# Fitting a minibinder to the strands and loops of Sden_0272

How does a small protein hold on to a surface that mixes oily side chains with exposed backbone? Hydrophobic groups favor burial, but backbone groups give up water at a cost unless they find new hydrogen-bond partners. This site on the UPF0102 protein Sden_0272, from Shewanella denitrificans, posed both problems for an 86-residue minibinder. All structures and binding outcomes here were computed, and none came from an assay.

Target sequence: MTTGQEAEQLARTYLEKQGLEYVAHNVRYPFGELDLVMRHQDFWVFVEVKFRTNTQFGGALQAIRPKQIQRIRKAANHYLQLNKINAPCRFDVLAIDGLQINWLQGCF

Starting binder: MRITPKQLKEIVKKADEAYFSARFGNALFFVEDIVYLIGLDGSALALDRETAKYKVKKNGAKRMSKKEAIKTAKKIKKNIRKLEAQ

Predicted starting complex, target first:
């Protein structure tokens, strides 16, 4: 059985194979959380890891809710400020469904 | 979260706006209150319109004509079928 921690480890391993550098995981603030923090070229990449996603016709795609997006953006901004990072960032989603990995770059 | 070629065809048919982000290799199709962000491999995520508009502006995604959107969808469909054959 795959837990959220196992899903994040799979996501990290996959992204490292794609050439991204690992920085941190499970960065938590009262106002938001970051699953994975990675680097790619000049970008700081904040990756939201989705596990056991479902596809349904007509509404087949899980939406990422605006409230969740807001929480992720707030957490990322805080992370960048605390670490005095002055570089571009992007937000990726990596969805794991069994053996299938779907990586969407720059989603929001 | 991979869409089917049938789902993609319907999305393109119904979209009132479409954009392509060359930098991230994904297309956005605006359908009423839902925006479908679709990667070249068919990976897909649904976004609200406000979030998608912000992304388009921030990342400099280029607006596609209807003809360009159809061409992009054909490329995505081809890639989906290729991945399913592996």
């Amino acid at each position: 059985m795959t837990t959220g921690q196992e899903a994040e480890q799979l996501a990290r391993t996959y992204l490292e194979k794609q050439g991204l550098e690992y920085v941190a995981h499970n960065v938590r603030y009262p106002f938001g959380e970051l699953d994975l923090v990675m680097r790619h070229q000049d970008f700081w990449v904040f990756v939201e890891v989705k596990f056991r996603t479902n596809t349904q016709f007509g509404g087949a795609l899980q939406a990422i809710r605006p409230k969740q997006i807001q929480r992720i953006r707030k957490a990322a901004n805080h992370y960048l400020q605390l670490n005095k990072i002055n570089a571009p960032c992007r937000f990726d989603v990596l969805a794991i469904d069994g053996l299938q990995i779907n990586w969407l770059q720059g989603c929001f | 979260m991979r869409i089917t070629p049938k789902q993609l065809k319907e999305i393109v048919k119904k979209a009132d706006e479409a954009y392509f982000s060359a930098r991230f290799g994904n297309a956005l199709f605006f359908v009423e209150d839902i925006v479908y962000l679709i990667g070249l491999d068919g990976s897909a995520l649904a976004l609200d319109r406000e979030t998608a508009k912000y992304k388009v502006k921030k990342n400099g995604a280029k607006r596609m004509s209807k003809k360009e959107a159809i061409k992009t969808a054909k490329k995505i469909k081809k890639n989906i079928r290729k991945l399913e054959a592996q």

At each step, a script made substitutions in the best binder so far, called the working design.

## The rim of the interface

With R23Q in place, the target was predicted to be engaged better than by the starting design. The binder's loop arginine had rested against target F43, which the shorter, neutral glutamine only grazed. Shedding bulk or positive charge may have helped, though no new contact explained the gain. R23Q was carried forward.

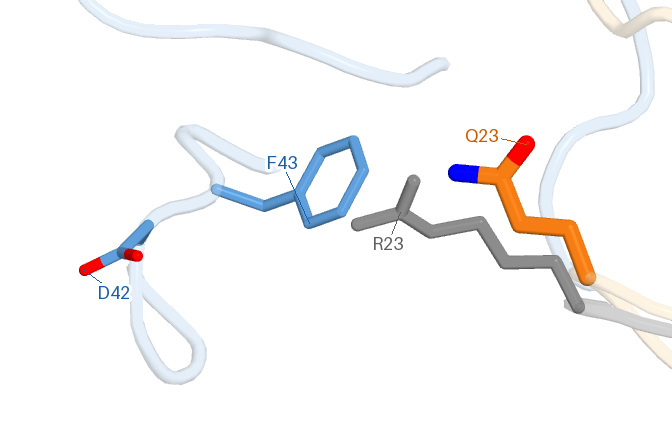
R23Q beside target D42 and F43, with the old side chain gray, the new one orange and target residues blue. Here and below, any dashes link polar atoms that lie close in one sampled model; only those that persist from model to model count as bonds in the text.

The Y54A variant looked like a far worse binder than the working design in the prediction. From the binder's second helix, the tyrosine had leaned on target R73, whereas alanine made no lasting contact. Binder K58 also ended up near R73, so repulsion between positive charges may have compounded the loss of the ring.

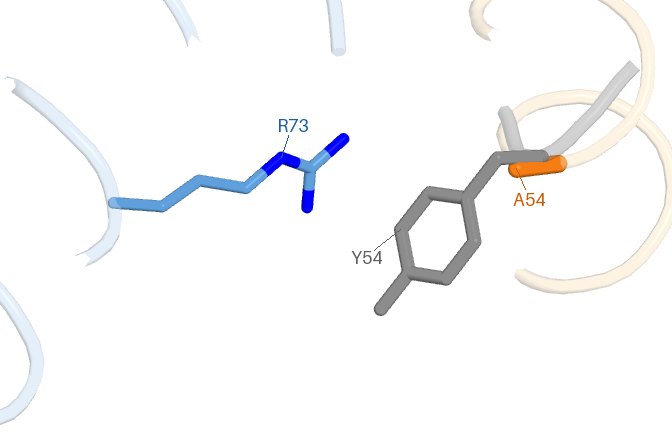
Y54A beside target R73.

Predicted affinity for R2K+K55M was severely compromised. Binder R2 had only brushed target Q100 and N102, while K55, on the second helix, had hydrogen-bonded to the backbone of target G106 and lain against C107. The variant could not be placed reliably on the target. Methionine's inability to donate that bond is a plausible cause, but neither substitution was tried alone.

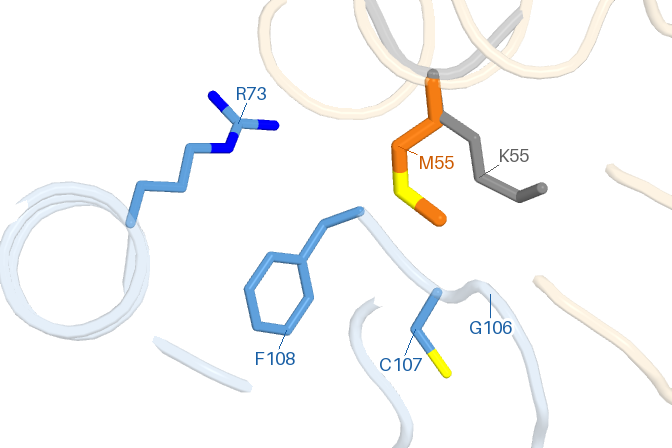
K55M laid onto the earlier design's pose, with target R73, G106, C107 and F108.

## The binder's strands and their surroundings

With L45K, modelled engagement of the target was far worse. The leucine, on the binder's fourth strand, had nestled among target A63, I64 and C107, and the lysine variant had no dependable binding arrangement. Burying a charge among such nonpolar neighbors was probably too costly.

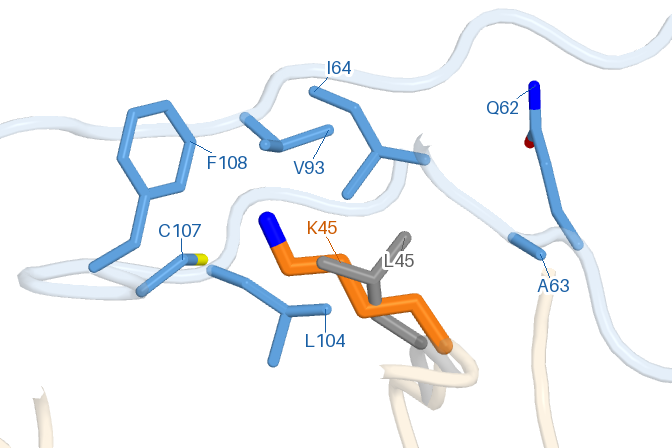
L45K laid onto the earlier design's pose, amid target residues including A63, I64, V93 and C107.

N26A also came out as a far poorer predicted binder than the working design. The asparagine, on the second strand, had made a hydrogen bond to the backbone of target Q105. Alanine's side chain cannot do so, which may be why the binder's placement became uncertain.

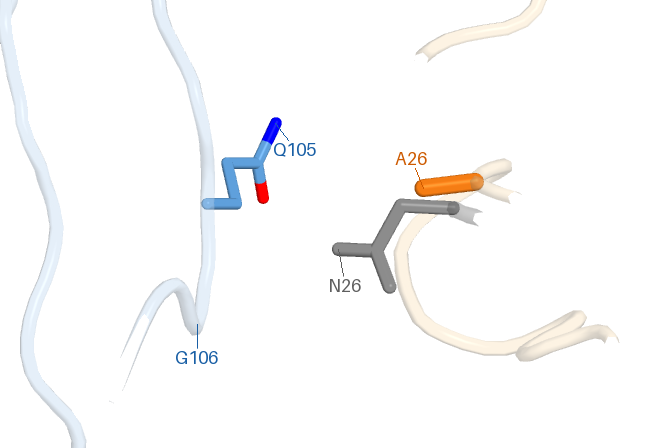
N26A beside target Q105 and G106.

Computed affinity fell with G39Y. The third-strand glycine had scarcely met target L104, while tyrosine pressed against L104 and Q105 and hydrogen-bonded to the latter's backbone. However, binder N26 lost its own bond to that backbone, and binder L37 and L45 lost touch with target L104 and A63, respectively. The large ring apparently displaced better interactions than it supplied.

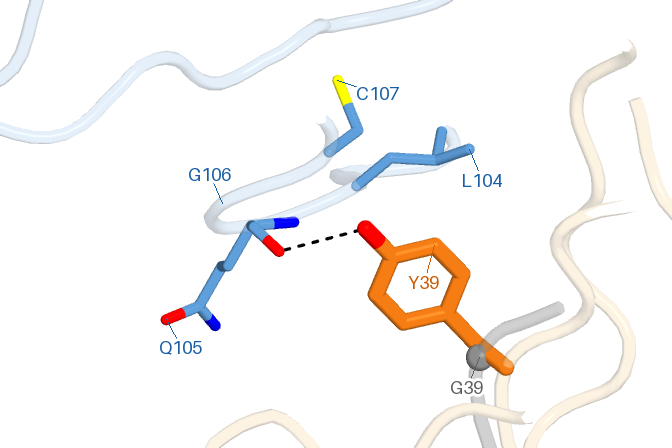
G39Y alongside target L104, Q105, G106 and C107.

With Q7E+F24M, the target was expected to be held far less well. Position 7, on the binder's first helix, merely shifted its glancing contact from target G59 to A60. At loop position 24, methionine kept phenylalanine's target partners, R90, Q105 and G106, and elsewhere binder M1 reached target A95. These contacts did not explain so large a drop.

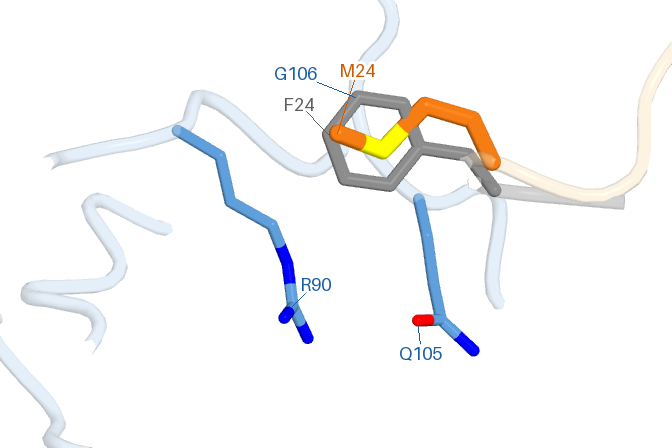
F24M with target R90, Q105 and G106.

The N26D variant was modelled as a much weaker binder. It had no trustworthy placement, whereas asparagine had bonded to the backbone of target Q105. Aspartate is nearly the same shape, but it is charged and lacks the amide's donor hydrogens. Together with N26A, this suggested that the position needed a hydrogen-bond donor.

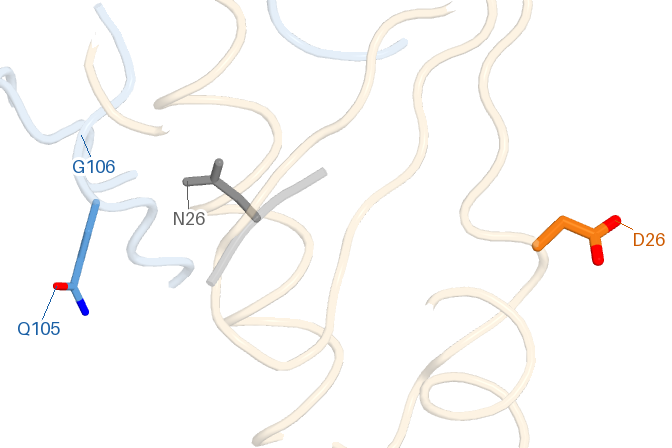
N26D laid onto the earlier design's pose, beside target Q105 and G106.

## The flanking helices and loops

Predicted affinity was essentially unaltered by Q7L. Glutamine had only skimmed target G59, and leucine found no stable partner, so its hydrophobic surface probably had little to cover. The working design kept Q7.

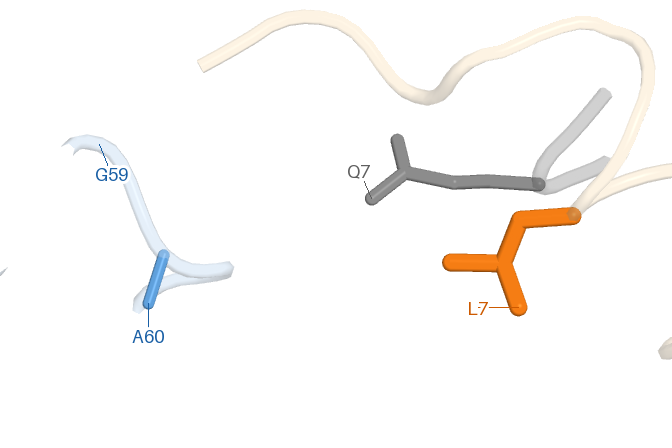
Q7L near target G59 and A60.

With I3V+N59H, computed engagement was better than with the working design. Shortening binder loop residue 3 removed its contact with target L61, and binder L37 parted from target L104. On the second helix, histidine settled against target G106, which asparagine had hardly reached. That closer fit may have outweighed the losses, but the substitutions were not separated. Both were carried forward.

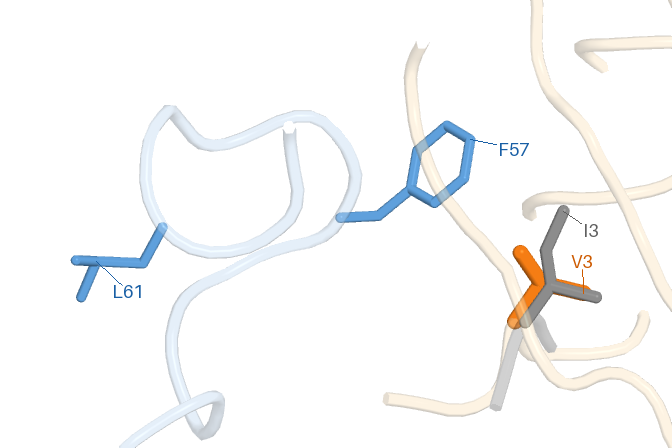
I3V near target F57 and L61.

A22P+F24Y looked neither better nor worse in the prediction and was not kept. Binder loop position 22 had no persistent target contact as either residue, and tyrosine covered target R90, Q105 and G106 as phenylalanine had. The extra hydroxyl seemed to be tolerated, at least alongside the proline.

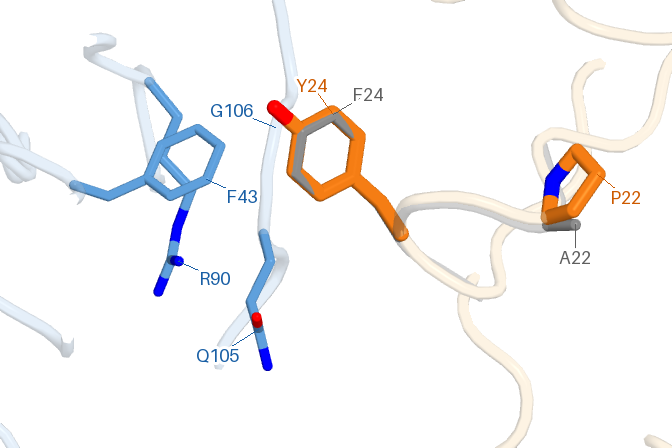
A22P+F24Y with target F43, R90, Q105 and G106.

## Along the target's strands and helices

Expected affinity stayed about level with S43A+K58Q, leaving the working design as it was. On the fourth strand, alanine gave up serine's hydrogen bond to target N102 but stayed against N102 and L104. Binder position 58 lost its faint contact with target F91 and F108, while binder M1 picked up target L61 and binder F24 met target F43. The serine's bond was either dispensable or offset by the other changes.

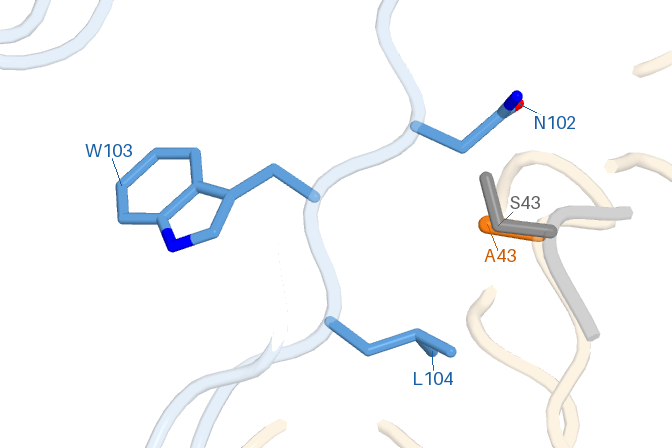
S43A beside target N102, W103 and L104.

When Q7E+F24M was tried on the updated working design, predicted engagement was worse, though the drop was less severe than before. Binder position 7 had no stable target contact either way, and methionine added target F43 to phenylalanine's partners. Binder M1 and K55 also gained contacts, with target A95 and G106. However, binder A46 lost its backbone hydrogen bond with target I64, and binder D48 left target P66. Those losses may have mattered more than the gains.

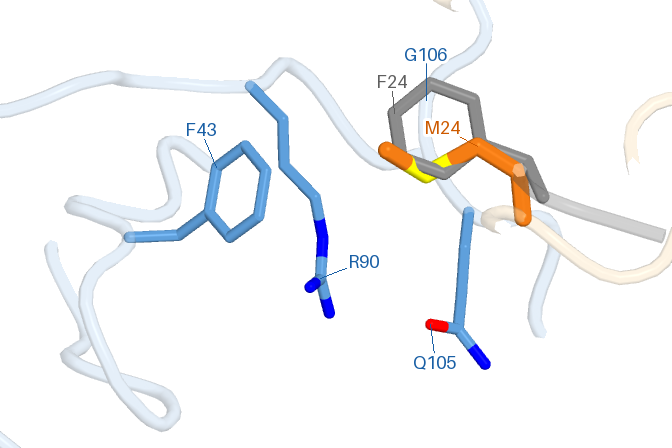
F24M with target F43, R90, Q105 and G106.

The D48N variant appeared far weaker in the computation. The loop aspartate had sat against target P66, which asparagine only brushed. Binder L45 also lost target A63, and the backbone bond between binder A46 and target I64 disappeared. Since the two side chains are similar in size, the carboxylate may have helped position this loop and the adjoining strand.

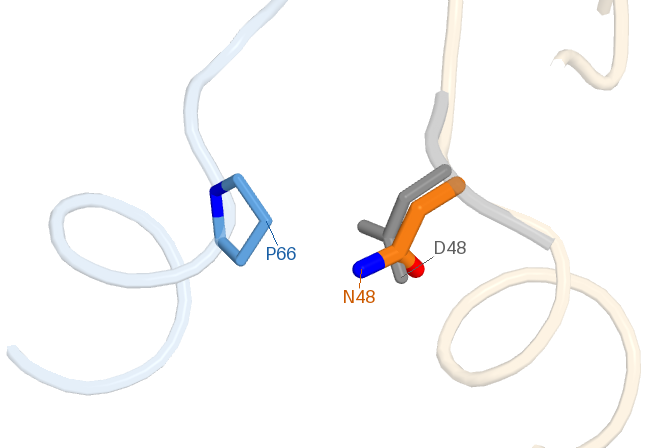
D48N beside target P66.

Modelled affinity dropped sharply with G39D+T51D. Binder position 39 traded a slight contact with target L104 for one with W103. Position 51, on the second helix, stayed against target I69, but binder D48 lost its hold on target P66. A carboxylate is a poor neighbor for isoleucine, although either new charge could have been responsible.

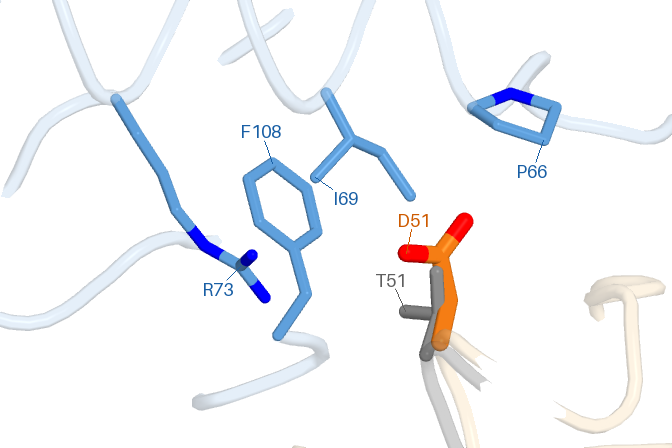
T51D with target P66, I69, R73 and F108.

With S21D in place, the target was predicted to be engaged better. The first-strand serine had made no consistent contact, whereas aspartate lightly touched target G106, and binder F24 gained contact with target F43. The benefit may have been indirect, through the seating of the neighboring loop. S21D was kept.

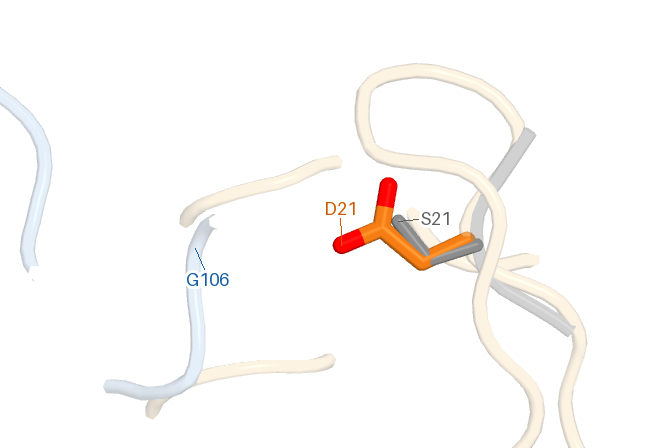
S21D near target G106.

## What this surface asks of a binder

The best design overall carried I3V+S21D+R23Q+N59H. It was predicted to bind far better than the starting design, and its interface was modelled with confidence.

Final binder: MRVTPKQLKEIVKKADEAYFDAQFGNALFFVEDIVYLIGLDGSALALDRETAKYKVKKHGAKRMSKKEAIKTAKKIKKNIRKLEAQ

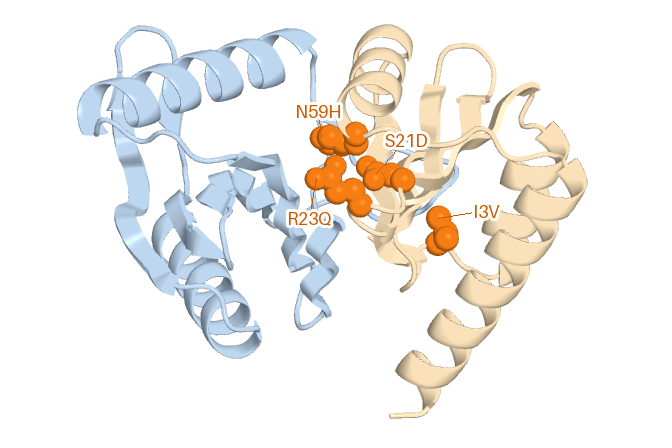
The final complex, with the target pale blue, the binder pale orange and the side chains that differ from the start as orange spheres.

The predictions favor a hydrophobic center held in register by hydrogen bonds to the target's backbone. Binder position 45 suits a nonpolar side chain such as leucine, reaching target A63, I64, V93 and C107, while the backbone of binder A46 pairs with target Q62 and I64. Position 26 favors asparagine's neutral amide for bonding to target Q105. Binder K55 appears to play a similar part at target G106, although it was changed only in a pair.

Around that center, the predictions favor tyrosine at binder position 54 against target R73, aspartate at 48 beside target P66, and probably an aromatic ring at 24. They disfavor a positive charge at binder position 45, bulk at 39, and acids at 39 and 51 together. The predicted gains came from modest substitutions at the edges that left the central packing and backbone bonds intact.